Redesigning a 65-residue minibinder against a bacterial phosphohydrolase

Target, a bacterial phosphohydrolase (possibly one domain of it): MLTALPTLDAVLDAHASALGDDALGYRHHAYRVANFSWLLAPGDAEALEKLSIAVAFHDLGIWTAGTFDYLPPSRALARDHLHQAGKAAWMVEVDAMIECHHKLVRTAAGTSPAVEAFRRADWIDVSLGVRRFGLSRRAVREVMTAFPDAGFHRRLAELTLARLRCHPLDPLPMMRW
Starting minibinder: DDDDDDDDDDDFDDDDDSPSARFFRALVALKSKSEEFREENGGGAPTPAELQELIDLFLDFWRAL

Predicted complex (target, then binder):
């Protein structure tokens, strides 16, 4: 079980003001996704750091840019982080992890296994564990017990309603086939 | 042309009536219907009937939480 990801913690701490009352819910969501992604595609220390960066930023645009169309601002923040860390070589894979994480269907052939695993991991969490992609019910339950929802899914529903009011034919702009 | 085989996880049962399954189905239905109506309307506003259907799908989604 991944319980201490220094890069994830540092990014969330740096954005605590933007996250506000949502900080715990997003932290728990990020840790659930990190654990599901690692269970689906374990790797080395470099892979873990890429995962930590991707998960830290993947939804962050919701709060930093105040929009439910949050993929572009989330990707921009992750790219800025990678540049500042001297990790430009990771840009293509980390950017793809964030860009593809809400696809409803599998990523294109030739996409890295980590990108597809991250997409699946986010759908395990968004679906409340109904989609498991081969993870056992016990494995999913253990992660969800370690990192309770803390109001995250209700907050997603509230954001969907707000978007539906203003863009009724585009309520979920981050999701695609 | 659509040989996407993203059904590689078949542990999701269409007959599953749990709150989580209702939530997920309603979420996907809301996305699918909003796109369908957007295409039909050519960029115009939804009809009152279309809007009501989207609201009903959102309420199914909300009530499943």
């Amino acid at each position: 079980m991944l319980t201490a990801l220094p890069t994830l913690d540092a990014v969330l701490d740096a954005h605590a003001s933007a996250l506000g009352d949502d900080a715990l819910g997003y932290r728990h969501h990020a840790y659930r996704v990190a654990n599901f992604s690692w269970l689906l595609a374990p790797g080395d220390a470099e892979a873990l750091e890429k995962l930590s960066i991707a998960v830290a930023f993947h939804d962050l645009g919701i709060w930093t840019a105040g929009t439910f169309d949050y993929l572009p601002p989330s990707r921009a923040l992750a790219r800025d982080h990678l540049h500042q860390a001297g990790k430009a070589a990771w840009m293509v894979e980390v950017d793809a992890m964030i860009e593809c994480h809400h696809k409803l269907v599998r990523t294109a052939a030739g996409t890295s296994p980590a990108v597809e695993a991250f997409r699946r991991a986010d759908w395990i969490d968004v679906s409340l564990g109904v989609r498991r992609f081969g993870l056992s019910r016990r494995a999913v339950r253990e992660v969800m017990t370690a990192f309770p929802d803390a109001g995250f899914h209700r907050r997603l529903a509230e954001l969907t309603l707000a978007r539906l009011r203003c863009h009724p034919l585009d309520p979920l702009p981050m999701m695609r086939w | 042309d659509d040989d996407d085989d993203d059904d590689d996880d078949d542990d999701f049962d269409d007959d599953d009536d749990s709150p989580s399954a209702r939530f997920f189905r309603a979420l996907v239905a809301l996305k699918s219907k909003s796109e369908e109506f957007r295409e039909e309307n050519g960029g115009g506003a939804p009809t009152p009937a279309e809007l009501q259907e989207l609201i009903d799908l959102f309420l199914d989604f909300w009530r499943a939480l």

The binder meets the target along one continuous face. Its N-terminal loop, rich in aspartate, lies near the target's Arg106, Arg119, Arg131 and Arg132. Its first helix runs over a greasy stretch that includes the target's Trp123, Leu128, Pro171, Leu172 and Met175, and its Arg38 forms a salt bridge with the target's Asp170. Its second helix sets Phe58, Phe61 and Trp62 against the target helix that carries Arg154, Ala157, Thr160, Leu161 and Leu164. None of this has been tested at the bench: the structures and the outcomes alike come from computer models. Each variant below is built on the best design so far, which at the outset is the starting minibinder.

Problem: What happens when the binder takes Asp10 to Leu in the loop, Phe24 to Tyr in the first helix and Phe58 to Leu in the second?

Solution: Predicted affinity decreases sharply, and the starting design stays in place. Phe58 packs on the target's Ala157, Thr160, Leu161 and Leu164; Leu58 keeps all but Ala157. Tyr24 holds the same neighbours as Phe24, namely Trp123, Ser127 and Arg131, while Leu10 only grazes Arg131. The smaller side chain at 58 may matter, but three replacements came together and none can be blamed alone.

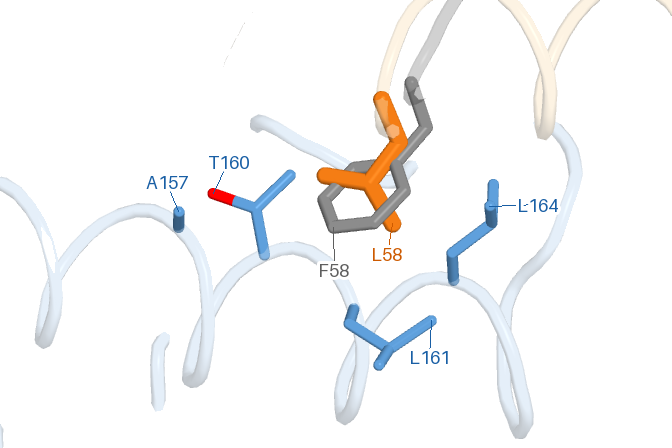
Close-up of Phe58 to Leu, with the old side chain gray, the new one orange and the target's Ala157, Thr160, Leu161 and Leu164 blue. Throughout, dashed lines are the polar contacts of just the one model drawn; the text follows the consensus of the predictions, so the two can differ.

Problem: Asp7 sits in the binder's acidic loop. What does a single replacement, Asp7 to Arg, do there?

Solution: It is predicted to destabilize the complex strongly, so the best design so far is unchanged. Neither Asp7 nor Arg7 has a steady contact with the target. The losses appear at other binder residues: Asp6 leaves Arg106, Asp11 no longer packs on Arg132, and Trp62 leaves Glu158. The contacts do not show why one loop replacement has so wide an effect.

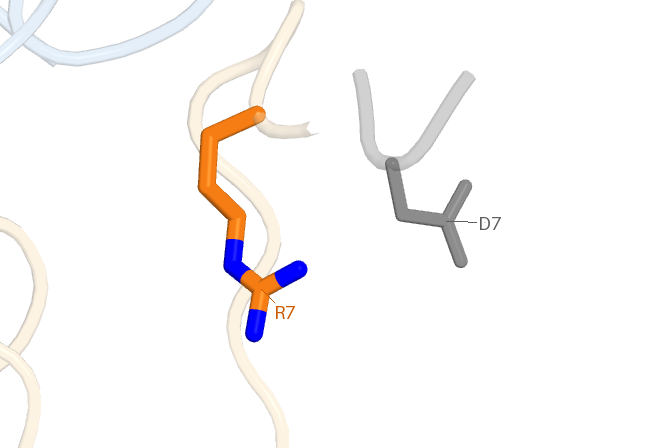
Close-up of Asp7 to Arg, with the old binder laid onto the new pose and no target residue close enough to be drawn.

Problem: Can the binder accept Asp4 to Lys in the loop, Lys31 to Met in the first helix and Phe61 to Val in the second?

Solution: No; the model expects much weaker binding, and this variant is set aside. The side chain of Lys31 hydrogen-bonds to the target's backbone at Leu172 and Met175. Met31 still packs on both and adds Leu104 and Trp123, but it cannot make those bonds. Val61 loses the contacts Phe61 had with Ala157 and Thr160. Either loss could contribute, and this variant does not separate them.

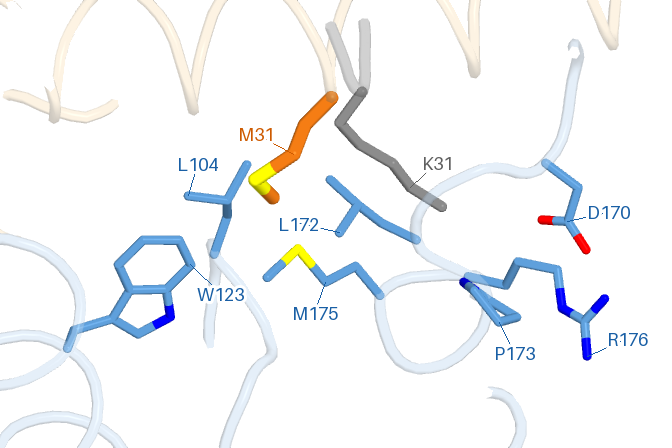
Close-up of Lys31 to Met, with the target's Leu104, Trp123, Asp170, Leu172, Pro173, Met175 and Arg176.

Problem: Asp11 to Gly falls in the loop, Ser20 to Pro at the start of the first helix, and Phe24 to Tyr one turn further on. What do they do together?

Solution: Predicted affinity increases, and this variant becomes the best design so far. The binder gives up Asp11's salt bridge with the target's Arg132. In return, Tyr24 keeps the contacts of Phe24, adds Val130 and hydrogen-bonds to Arg131, while Asp10 pairs backbone to backbone with Arg132 and Phe133. Pro20 rests on Leu128 as Ser20 did. The new hydrogen bonds plausibly outweigh the lost salt bridge, though the three replacements share the credit.

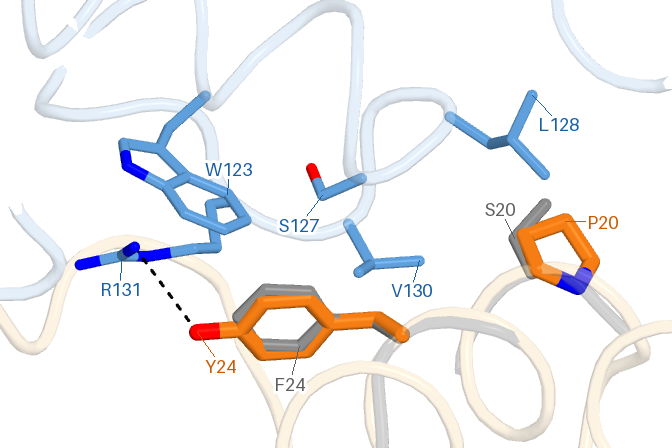
Close-up of Phe24 to Tyr and Ser20 to Pro, with the target's Trp123, Ser127, Leu128, Val130 and Arg131.

Problem: All later variants carry Gly11, Pro20 and Tyr24. Would a greasy side chain serve the loop better, with Asp6 to Ile?

Solution: Predicted affinity stays about the same, so the best design so far holds its place. Asp6 has no steady contact in this design, and Ile6 only brushes the target's Arg106. Nearby, Asp7 gains salt bridges with Arg119 and Arg131, while Lys31, Ser32 and Glu35 lose their packing on Trp177. These gains and losses may roughly cancel.

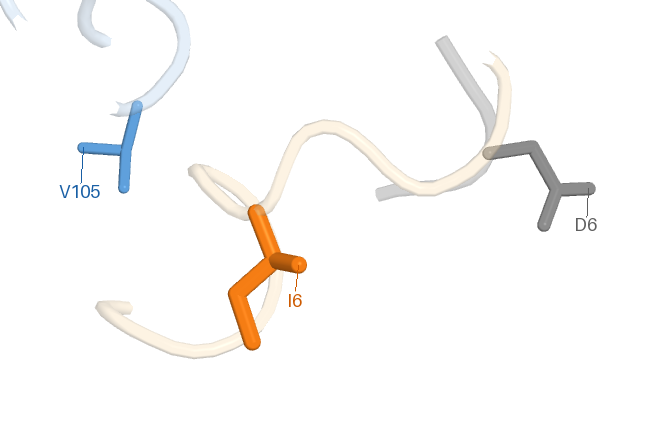
Close-up of Asp6 to Ile, with the old binder laid onto the new pose and the target's Val105.

Problem: Leu65 is the binder's last residue. Does a larger aromatic side chain, Leu65 to Tyr, suit that end?

Solution: This replacement is predicted to destabilize the complex by a wide margin, and it is not kept. Leu65 packs on the target's His153. Tyr65 loses that contact and merely skims Arg154. The likely reason is size: the bulkier side chain does not settle where leucine did.

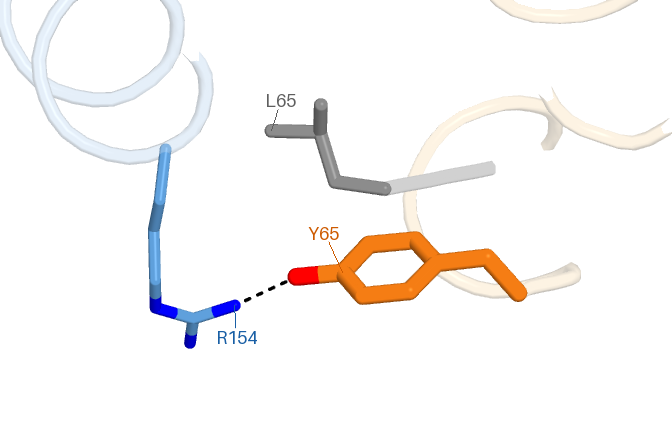
Close-up of Leu65 to Tyr, with the old binder laid onto the new pose and the target's Arg154.

Problem: What follows from Asp17 to Thr at the end of the loop, Ala29 to Gly in the first helix and Phe58 to Leu in the second?

Solution: Predicted affinity drops steeply, and the best design so far remains. Positions 17 and 29 have no steady contact with the target before or after. At 58, leucine again gives up the target's Ala157 while keeping Thr160, Leu161 and Leu164. Glycine can also loosen a helix, so position 58 is a suspect rather than a proven cause.

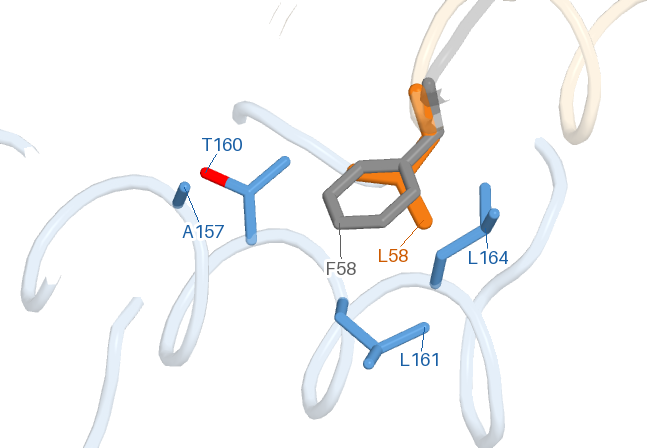
Close-up of Phe58 to Leu, with the target's Ala157, Thr160, Leu161 and Leu164.

Problem: What does Phe58 to Leu do on its own?

Solution: Alone, it is predicted to destabilize the complex severely, so Phe58 stays. The contact with the target's Ala157 goes, and a new salt bridge between the binder's Asp7 and Arg131 does not make up for it. Leucine is smaller than phenylalanine and has no ring, so it probably covers this greasy patch less well. This isolated result makes Leu58 a likely contributor to the two earlier losses that included it.

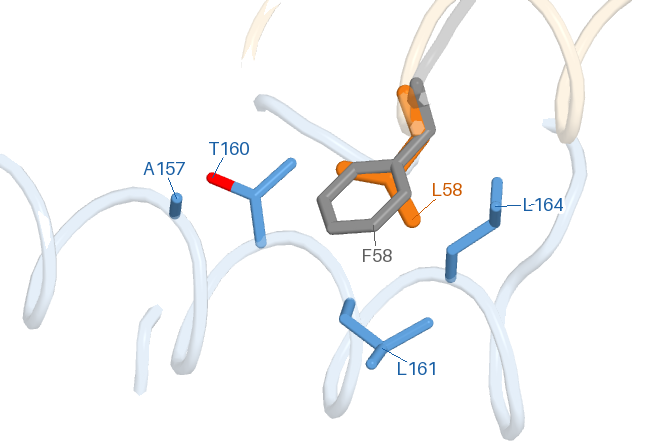
Close-up of Phe58 to Leu as a single replacement, with the target's Ala157, Thr160, Leu161 and Leu164.

Problem: Next come Asp10 to Leu in the loop, with Phe58 to Leu and Trp62 to Ser in the second helix. How does this set fare?

Solution: The model again predicts a large loss of affinity, and nothing is carried forward. Leu10 loses the backbone pairing with the target's Arg132 and Phe133. Trp62 packs on Arg154, Ala157 and Glu158, whereas Ser62 scarcely reaches Ala157. Leu58 is already costly alone; the small, polar serine probably adds to the damage, but its share is not isolated.

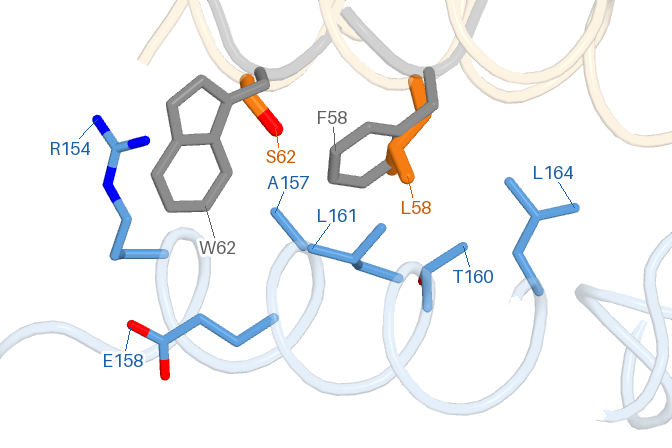
Close-up of Phe58 to Leu and Trp62 to Ser, with the target's Arg154, Ala157, Glu158, Thr160, Leu161 and Leu164.

Problem: How much of the loop's acidic character can go at once, with Asp7 to Arg, Asp8 to Ala and Asp10 to Leu?

Solution: Predicted affinity is nearly unchanged, and the best design so far stays. Asp8 gives up a salt bridge with the target's Arg119 and a hydrogen bond to the backbone of Arg106, but also an unfavourable closeness to Glu116. Arg7 now packs on Trp177, and Leu10 on Leu104 and Trp177. Greasy contact may be standing in for charge pairing here.

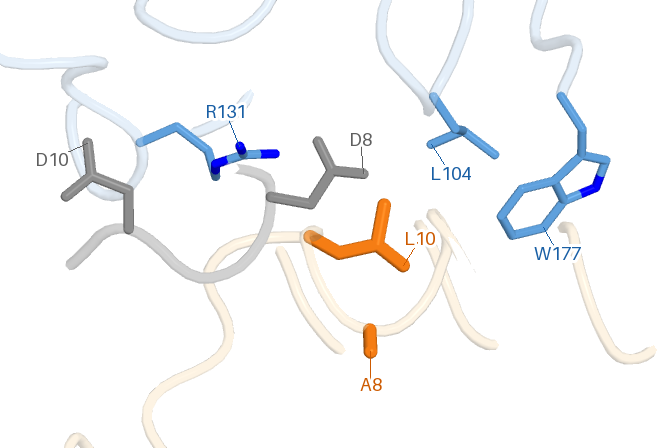
Close-up of Asp10 to Leu and Asp8 to Ala, with the old binder laid onto the new pose and the target's Leu104, Arg131 and Trp177.

Problem: Leu30 lies mid-way along the first helix. Does Leu30 to Phe, with its larger ring, help?

Solution: It does not; the complex is predicted to be strongly destabilized. Phe30 keeps Leu30's contacts with the target's Pro171 and Leu172 and even adds Thr160 and Leu164. Its neighbours pay, however: Leu27 loses Leu172 and Met175, and Lys31 loses its hydrogen bond to the backbone of Leu172. The extra bulk probably disturbs a close fit.

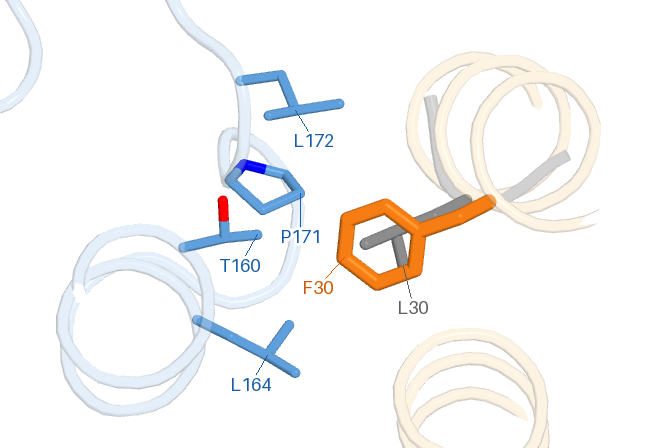
Close-up of Leu30 to Phe, with the target's Thr160, Leu164, Pro171 and Leu172.

Problem: What do Pro20 to Ile and Glu35 to Gln in the first helix, plus Trp62 to Phe in the second, do together?

Solution: Predicted affinity falls heavily, and the model cannot place this binder reliably, so the new contacts cannot be read. Before the change, Pro20 packs on the target's Leu128, Glu35 on Trp177, and Trp62 on Arg154, Ala157 and Glu158. Which replacement does the harm is unknown.

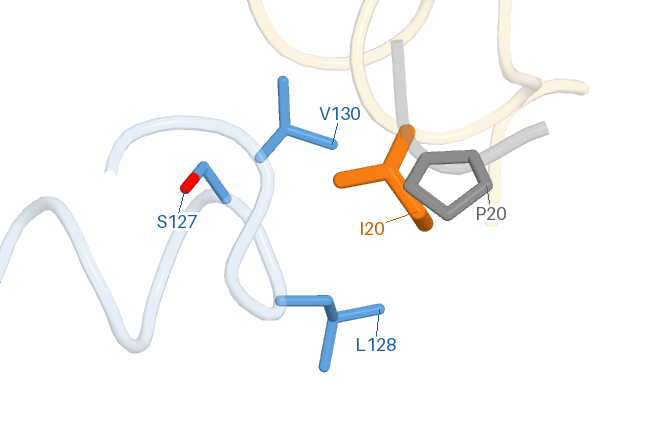
Close-up of Pro20 to Ile, with the target's Ser127, Leu128 and Val130.

Problem: Phe61 sits in the second helix, between Phe58 and Trp62. What if it becomes flexible, with Phe61 to Met?

Solution: Predicted affinity increases, and this variant is the new best design so far. Yet Phe61 packs on the target's Ala157 and Thr160, while Met61 hardly reaches Thr160. The contacts therefore do not explain the gain.

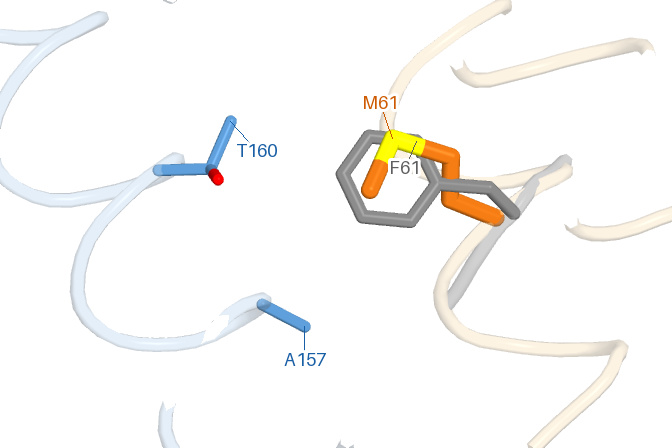
Close-up of Phe61 to Met, with the target's Ala157 and Thr160.

Problem: With Met61 now in place, what do Glu35 to Met in the first helix, Ala45 to Thr in the loop and Leu51 to Gln in the second helix bring?

Solution: There is no clear change in predicted affinity, and the best design so far is kept. Glu35 hydrogen-bonds to the target's Trp177; Met35 packs on it instead, a plausible even trade. Position 45 lightly touches Leu169 either way, and Gln51 loses only a faint contact with Pro168.

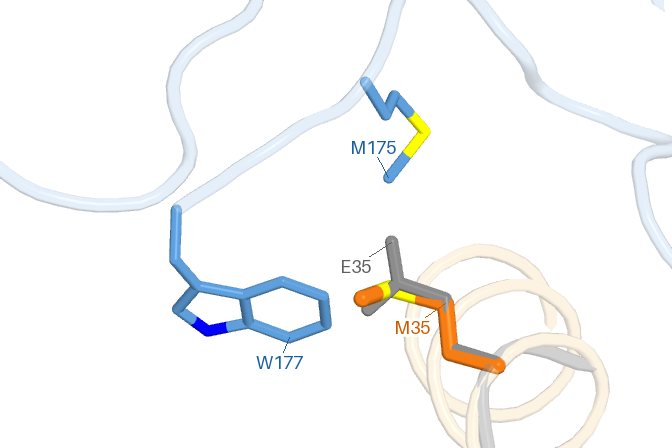
Close-up of Glu35 to Met, with the target's Met175 and Trp177.

Problem: Can the binder do without some polar groups, with Asp7 to Gly and Asp16 to Asn in the loop and Tyr24 to Leu in the first helix?

Solution: Predicted affinity holds about level, so these replacements are not adopted. Gly7 loses Asp7's salt bridges with the target's Arg119 and Arg131. Leu24 loses the hydrogen bond to Arg131 but still packs on Trp123, Ser127, Val130 and Arg131. That retained packing may soften the polar losses.

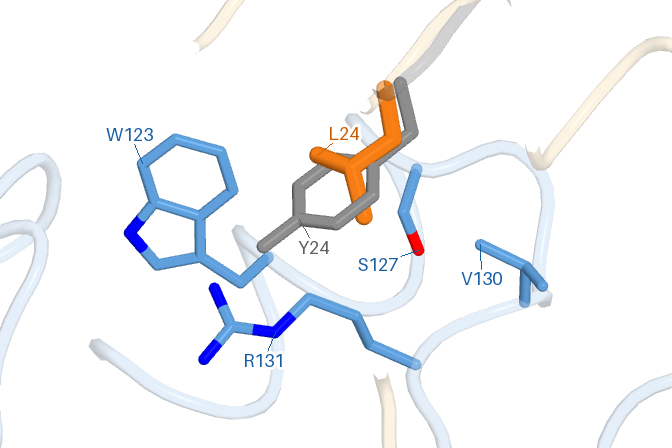
Close-up of Tyr24 to Leu, with the target's Trp123, Ser127, Val130 and Arg131.

The overall best design is the start with Asp11 to Gly, Ser20 to Pro, Phe24 to Tyr and Phe61 to Met, and its predicted affinity is far above that of the start.
Final minibinder: DDDDDDDDDDGFDDDDDSPPARFYRALVALKSKSEEFREENGGGAPTPAELQELIDLFLDMWRAL

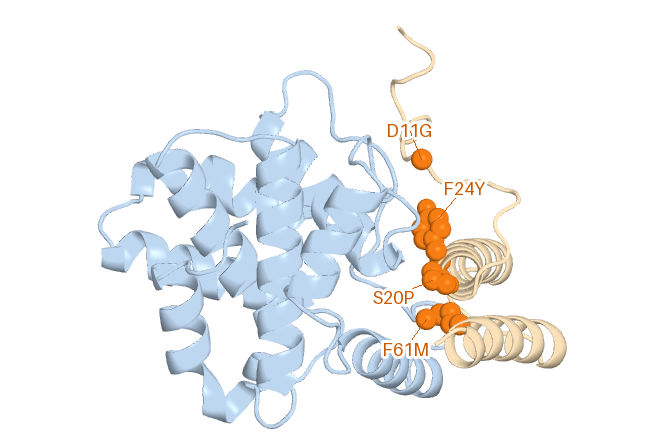
The whole final complex, with the target pale blue, the binder pale orange and the side chains that differ from the start shown as orange spheres.

What does this target want from a binder? The predictions favor a well-fitted greasy core. Position 58 needs phenylalanine, since leucine alone is costly. Positions 30 and 65 want leucine, and larger aromatic rings there are best avoided. Position 61 favors methionine over phenylalanine, for reasons the contacts leave open. Trp62 looks worth keeping, because both variants that replace it lose badly, though always alongside other replacements. The same caution applies to Lys31, whose side chain bonds to the target's backbone. At position 24, tyrosine arrives in a winning set, yet leucine passes in a neutral one, so packing there may count for more than the hydrogen bond. The acidic loop faces arginines and tolerates several replacements, including Asp6 to Ile. Asp7 to Arg, however, is harmful alone in the starting design and neutral in a later combination, so its effect seems to depend on its surroundings. Arg38, which pairs with the target's Asp170, and Pro46, which packs on Pro168 and Leu169, are never varied; their importance is inferred from contacts alone.